Side-chain recognition between a minibinder and a putative villin headpiece domain

The target, a putative villin headpiece domain from Prochlorococcus: MSFKISKIFAIPLIFSSFLFDANNEFNKVNANIKNSPANKNDLDLYHGMGVSFLCNATRKGFDLDFPKTLNVASATFASVVSQKHGGKIIEKKKEQKVDMKQLQFIASLQLVESALQVCPNNVPEKIEKQFKIETERLKKLQGL

The starting binder, 63 residues long: MREESFEKYEDELPEIAEMMMEVFKKELGDELSEEELKKLLEYMVKQFIKFFKERIERKKKKK

Backbone model:
Amino acid sequence: MSFKISKIFAIPLIFSSFLFDANNEFNKVNANIKNSPANKNDLDLYHGMGVSFLCNATRKGFDLDFPKTLNVASATFASVVSQKHGGKIIEKKKEQKVDMKQLQFIASLQLVESALQVCPNNVPEKIEKQFKIETERLKKLQGL
Amino acid sequence: MREESFEKYEDELPEIAEMMMEVFKKELGDELSEEELKKLLEYMVKQFIKFFKERIERKKKKK
């Protein structure tokens, strides 16, 4: 599978207002810490740690609910980008500030995609079907 | 220099893991004890390190 996390971040089309409290935390960070945008290697690291968490927390023996664990993993991804990088990403020399709800949504799709490769037996059929529907919808909106 | 090596991330992994632990405690604290969350986090970090090193080895074989 050649699906890359960075391709989805280029076209964030969905918004929501549920991240209001998360935005209040941005200004608590040291003002002169240079929060450089998250590059591809940073995003790959955070994504990979999220996949490891998702697959291991939902395996036999831990049995955490997959949808809840997915929400936690994607929220963590968004939180790390927000806290370490000021909510900014850079891809192919294009820096953009990312809405946290869009970032979490995109991260959740990428996490399911990776979980289907890494721990397919952990992914509920309902979640796999939802993933395919949402990715097809996004593909059409992006003209792919 | 485009060399991917795990050493680039070694200093960042503990900080990222602590950020993840904070979210885990808030969202999963009613389902798992802090000790269970620490074990899960340690295990997932070890599995991630193993996976990442294997990916680097595959890329070197293609050179």

The site is largely helical. Target residues L45, M49, F53, V72 and V80 form a hydrophobic surface, bordered by N41, D42, D44, K68 and K84. The binder's first helix lays I16, M20, F24 and L28 on this surface, and its second adds L40, M44 and F48. All structures, and all judgments of whether binding rises, falls or holds, are computed rather than measured. Each mutant is built on the working design, the best so far.

1. Against the starting design, L13M with M19I likely wins on predicted binding. In the first helix, position 13 gives up its contact with target M49, while I19 keeps target V80 and Q83 and exchanges K84 for S79. Binder E12 trades its proximity to the like-charged target D42 for a salt bridge with K84. Better charge pairing may contribute, though neither substitution is isolated. Both are carried forward.

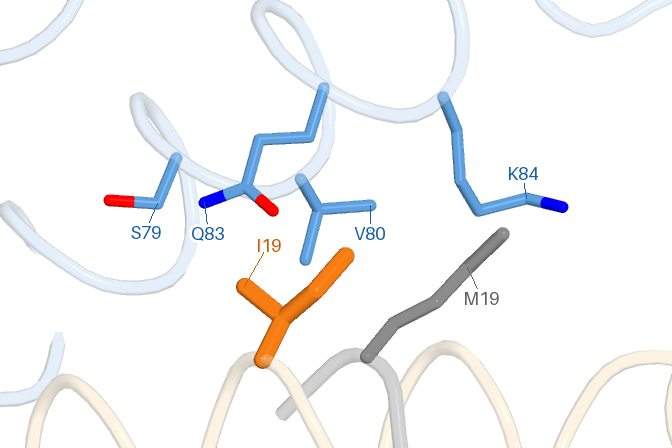
M19I is shown with the old side chain gray, the new one orange, and target S79, V80, Q83 and K84 blue. Here and below, any dashes link polar atoms that lie close in one sampled model; the description keeps to bonds found in a majority of the models.

2. For L28Q with L32Y, the prediction is that binding holds. Late in the first helix, Q28 keeps target K68 but loses L64 and V72, while Y32 in the loop still meets L64. The binder also shifts on the target, which obscures each substitution's effect. Neither is kept.

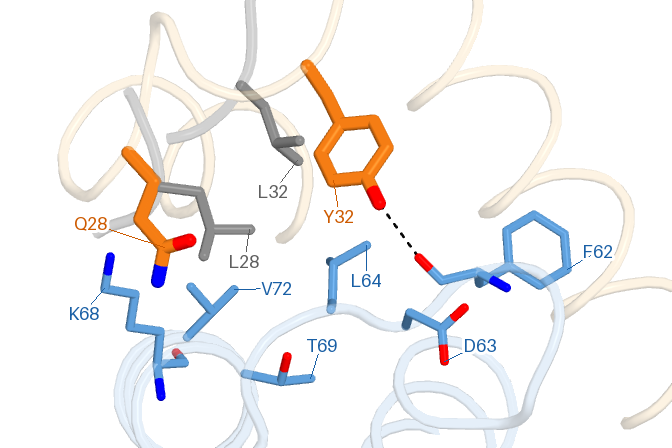
L28Q and L32Y are shown with target L64, K68 and V72.

3. In silico, F51R with R55K should not appreciably alter affinity. In the second helix, F51 rests against target S52, which arginine only grazes, and lysine loses the faint contact of R55 with target L45. Both positions appear peripheral in this design, which stays unchanged.

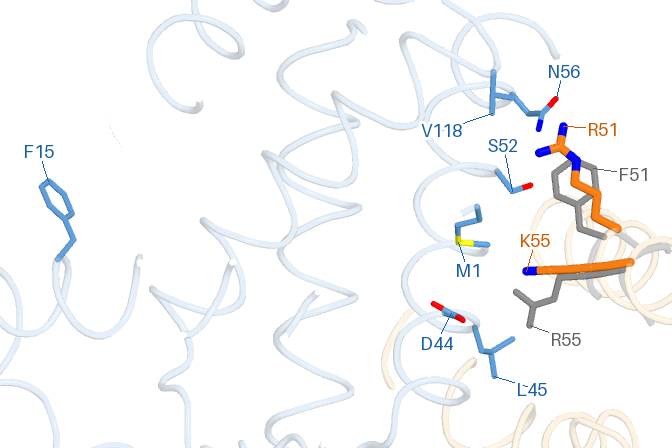
F51R and R55K are shown with target L45, S52 and N56.

4. Compared with the working design, M44A with F48H is predicted to come out ahead. Midway along the second helix, A44 retains target F53 and adds M49, while H48 reaches L45 and G48 as well as M49. Smaller side chains may let the helix settle closer, although the credit cannot be divided. Both substitutions are adopted.

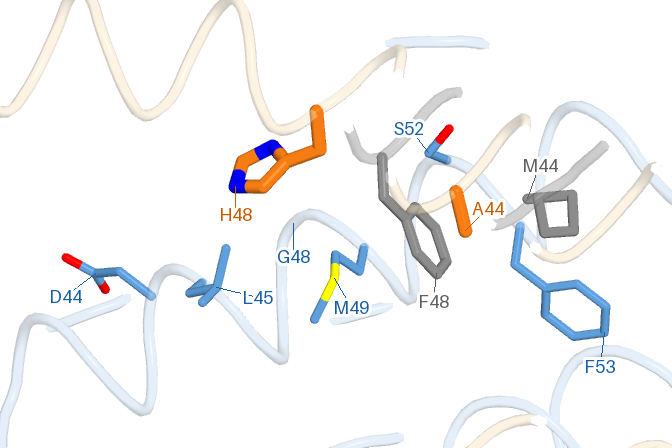
M44A and F48H are shown with target L45, G48, M49 and F53.

5. With K59S, computed binding holds. Near the binder's C terminus, K59 hydrogen-bonds to target N41, whereas the shorter serine finds no lasting partner. The bond seems to add little, perhaps because water competes for it. K59 stays.

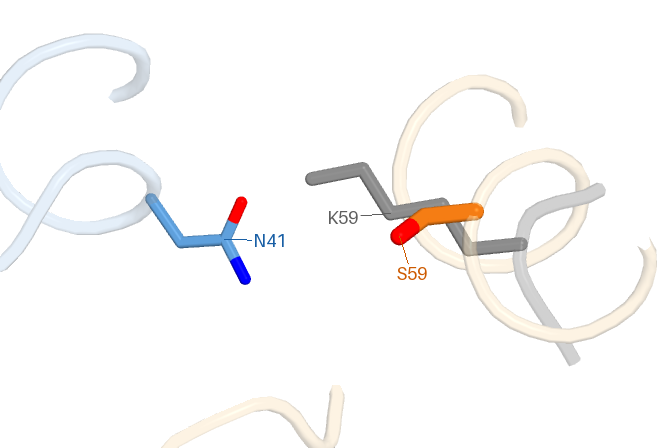
K59S is shown with target N41.

6. In the model, F24H with E31P should lower affinity sharply. Beforehand, F24 in the first helix lies against target F53 and V72, and E31 forms a salt bridge with target K68; afterwards, the binder cannot be placed reliably. Histidine brings polarity to a hydrophobic patch, and proline removes a charge and may distort the helix end. Either could be responsible, and both are discarded.

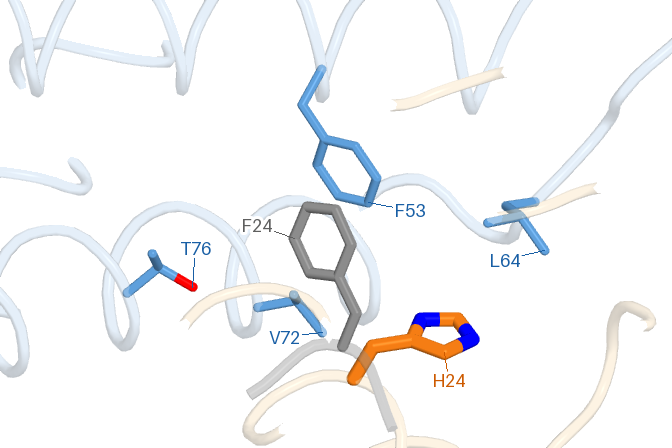
F24H is shown with target F53, L64, V72 and T76.

7. Against the working design, A44F likely loses on predicted binding. Phenylalanine meets the same target residues as alanine, M49 and F53, but binder Y9 loses its contact with target N41 and its hydrogen bonds to D42. The bulky ring may displace the binder enough to disturb this distant site, despite new contacts elsewhere. A44 stays.

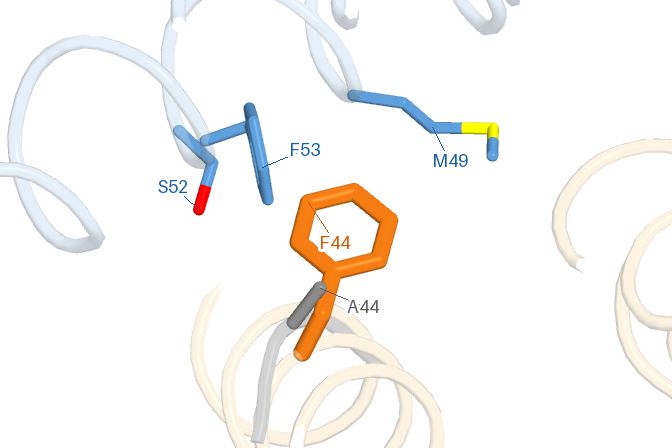
A44F is shown with target M49, S52 and F53, the old binder laid onto the new pose.

8. The predicted consequence of E12D with R55Y is weaker binding. D12 preserves the salt bridge to target K84 and avoids the like charge of D42. R55, which by now pairs with target D44 while lying near K40, gives way to a tyrosine with no stable partner. Binder Y9 again releases N41 and D42. Either loss could explain the decline, and the pair is dropped.

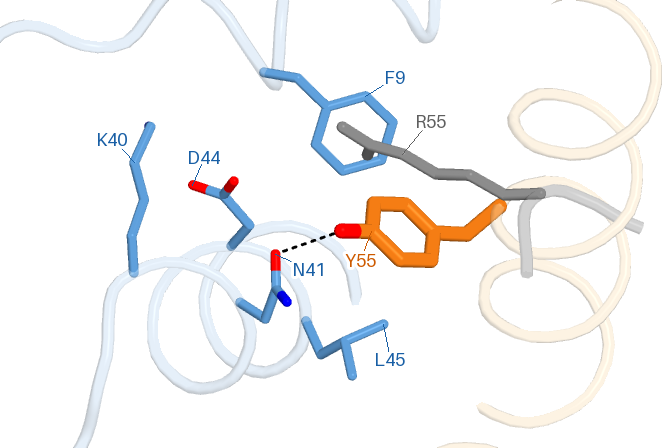
R55Y is shown with target K40, N41, D44 and L45.

9. By computation, F52I with I56V should leave affinity about the same. In the second helix, isoleucine covers target L45 as phenylalanine does, and valine gives up only a glancing contact with target N41. An aliphatic side chain apparently suffices at position 52. The working design is unchanged.

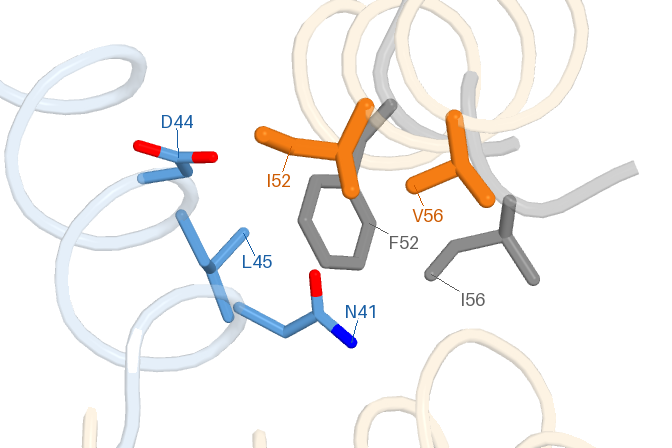
F52I and I56V are shown with target N41, D44 and L45.

10. Set against the working design, E22L with V23L is predicted to lose heavily. In the first helix, E22 only brushes target Q83, whereas V23 sits against A75 and T76. The mutant yields no dependable bound structure, so no new contacts explain the result. Crowding by the longer leucine at position 23 is plausible, but E22L cannot be excluded. Neither is kept.

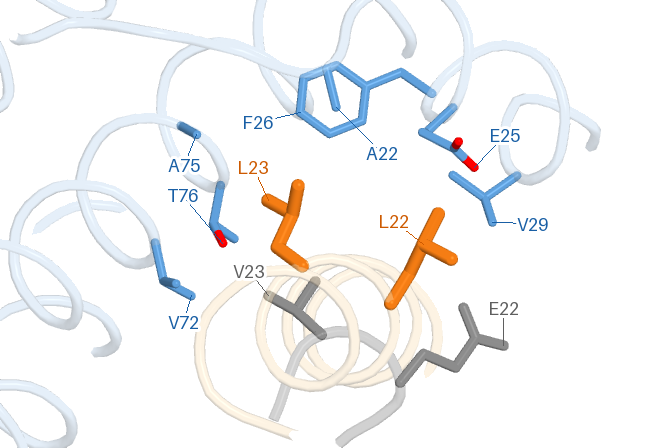
E22L and V23L are shown with target V72, A75 and T76.

11. For F24Y, the prediction is that binding improves. Tyrosine preserves the ring's contacts with target F53 and V72 and extends to T76, while binder L32 gains target F62. The site seems to suit a six-membered aromatic ring and to have room for a hydroxyl at its edge. Y24 joins the working design.

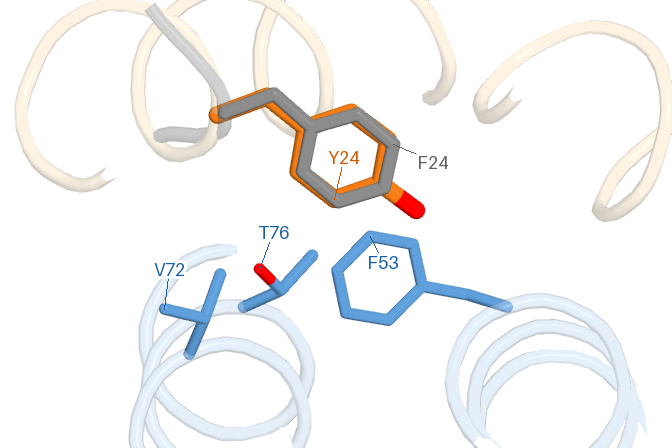
F24Y is shown with target F53, V72 and T76.

12. In silico, E22Q with K59R should make little difference to affinity. Q22 loses a marginal contact with target Q83. R59 keeps the hydrogen bond to target N41 and adds a salt bridge to D44, but remains near the positive K40. An ion pair at the rim may barely repay the cost of shedding water. Neither substitution is adopted.

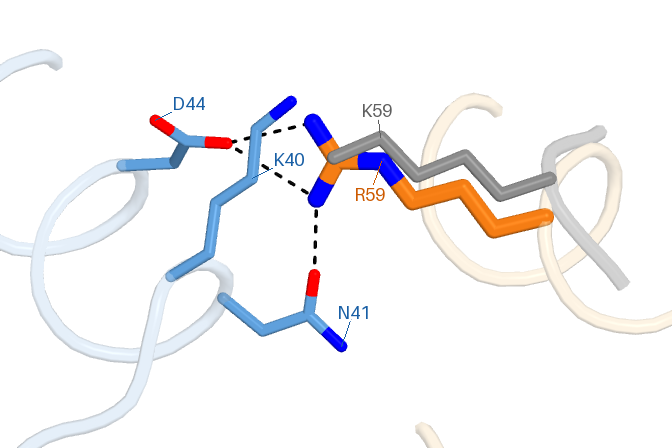
K59R is shown with target K40, N41 and D44.

13. Against the working design, Y9D with L32M likely loses by a wide margin on predicted binding. Y9 touches target N41, D42 and L45 and hydrogen-bonds to both the backbone and side chain of D42; aspartate retains only L45 and brings a negative charge toward D42. Since M32 preserves the loop's contacts with target F62 and L64, Y9D is the likelier cause, though it is not tested alone. Both are discarded.

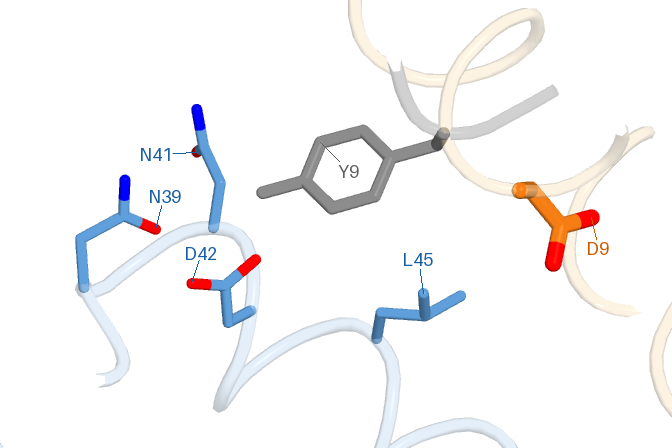
Y9D is shown with target N41, D42 and L45.

14. With Q47F, binding is expected to hold. In the second helix, Q47 only skims target N56, while phenylalanine spreads over G48, M49 and S52. The contacts do not explain why this added packing brings no clear gain. Q47 stays.

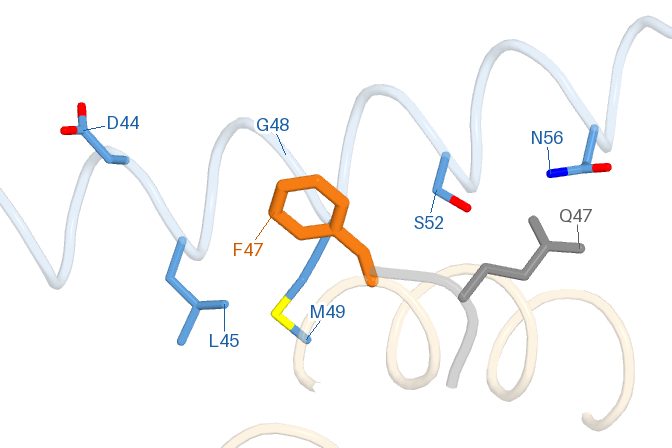
Q47F is shown with target G48, M49, S52 and N56.

15. In the model, E15D should leave affinity essentially unaltered. The shorter acid in the first helix still forms a salt bridge with target K84, although binder E12 loses its own. Charge seems to matter more than length here, and E15 is retained.

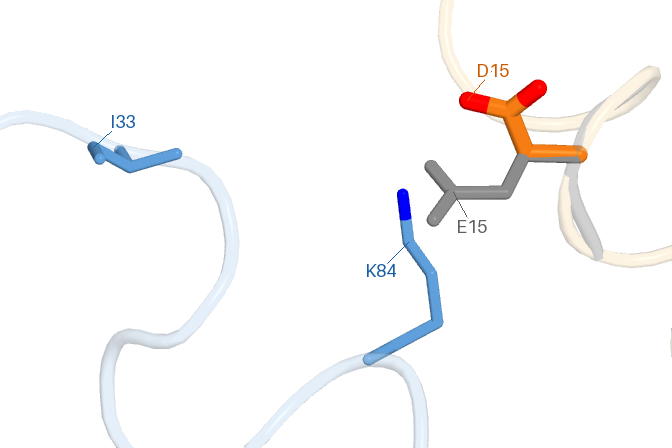
E15D is shown with target I33 and K84.

16. E31L with Q47R likely ties with the working design on predicted binding. L31 gives up the salt bridge to target K68 and only grazes L64, while R47, like glutamine, scarcely reaches target N56. Binder E27 takes over the pairing with K68, which may offset the loss. Neither substitution is kept.

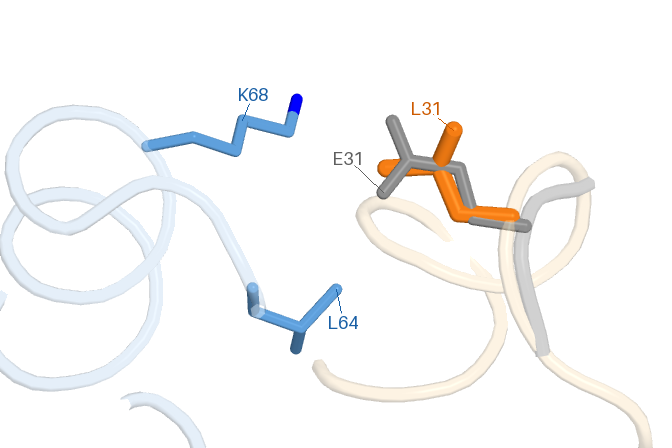
E31L is shown with target L64 and K68.

The best design overall is mutant 11, which carries L13M, M19I, F24Y, M44A and F48H. Its interface is modelled with confidence, and it is predicted to bind far better than the starting design.

Its sequence: MREESFEKYEDEMPEIAEIMMEVYKKELGDELSEEELKKLLEYAVKQHIKFFKERIERKKKKK

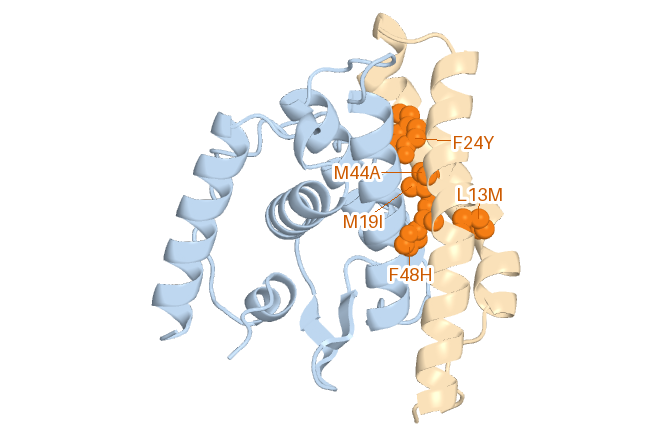
The final complex is shown with the target pale blue, the binder pale orange, and side chains that differ from the start as orange spheres.

For this target, the predictions favor a continuous hydrophobic face. Binder M13, I16, I19, M20 and V23 cover the surface around target M49, T76 and V80, while L28, L32 and L40 cover F53, F62 and L64. Tyrosine is preferred at position 24, as is alanine at 44 alongside histidine at 48. Y9 appears to anchor one end, since its hydrogen bonds to target D42 vanish in several mutants with weaker predicted binding. Acidic side chains suit target K68 and K84, with some freedom in which binder residue supplies them, and positions 47, 51, 52, 56 and 59 tolerate the replacements tried.

The predictions argue against a bulky ring at position 44. They also disfavor Y9D with L32M, E12D with R55Y, E22L with V23L, and F24H with E31P, though the share of each substitution within these pairs remains unresolved.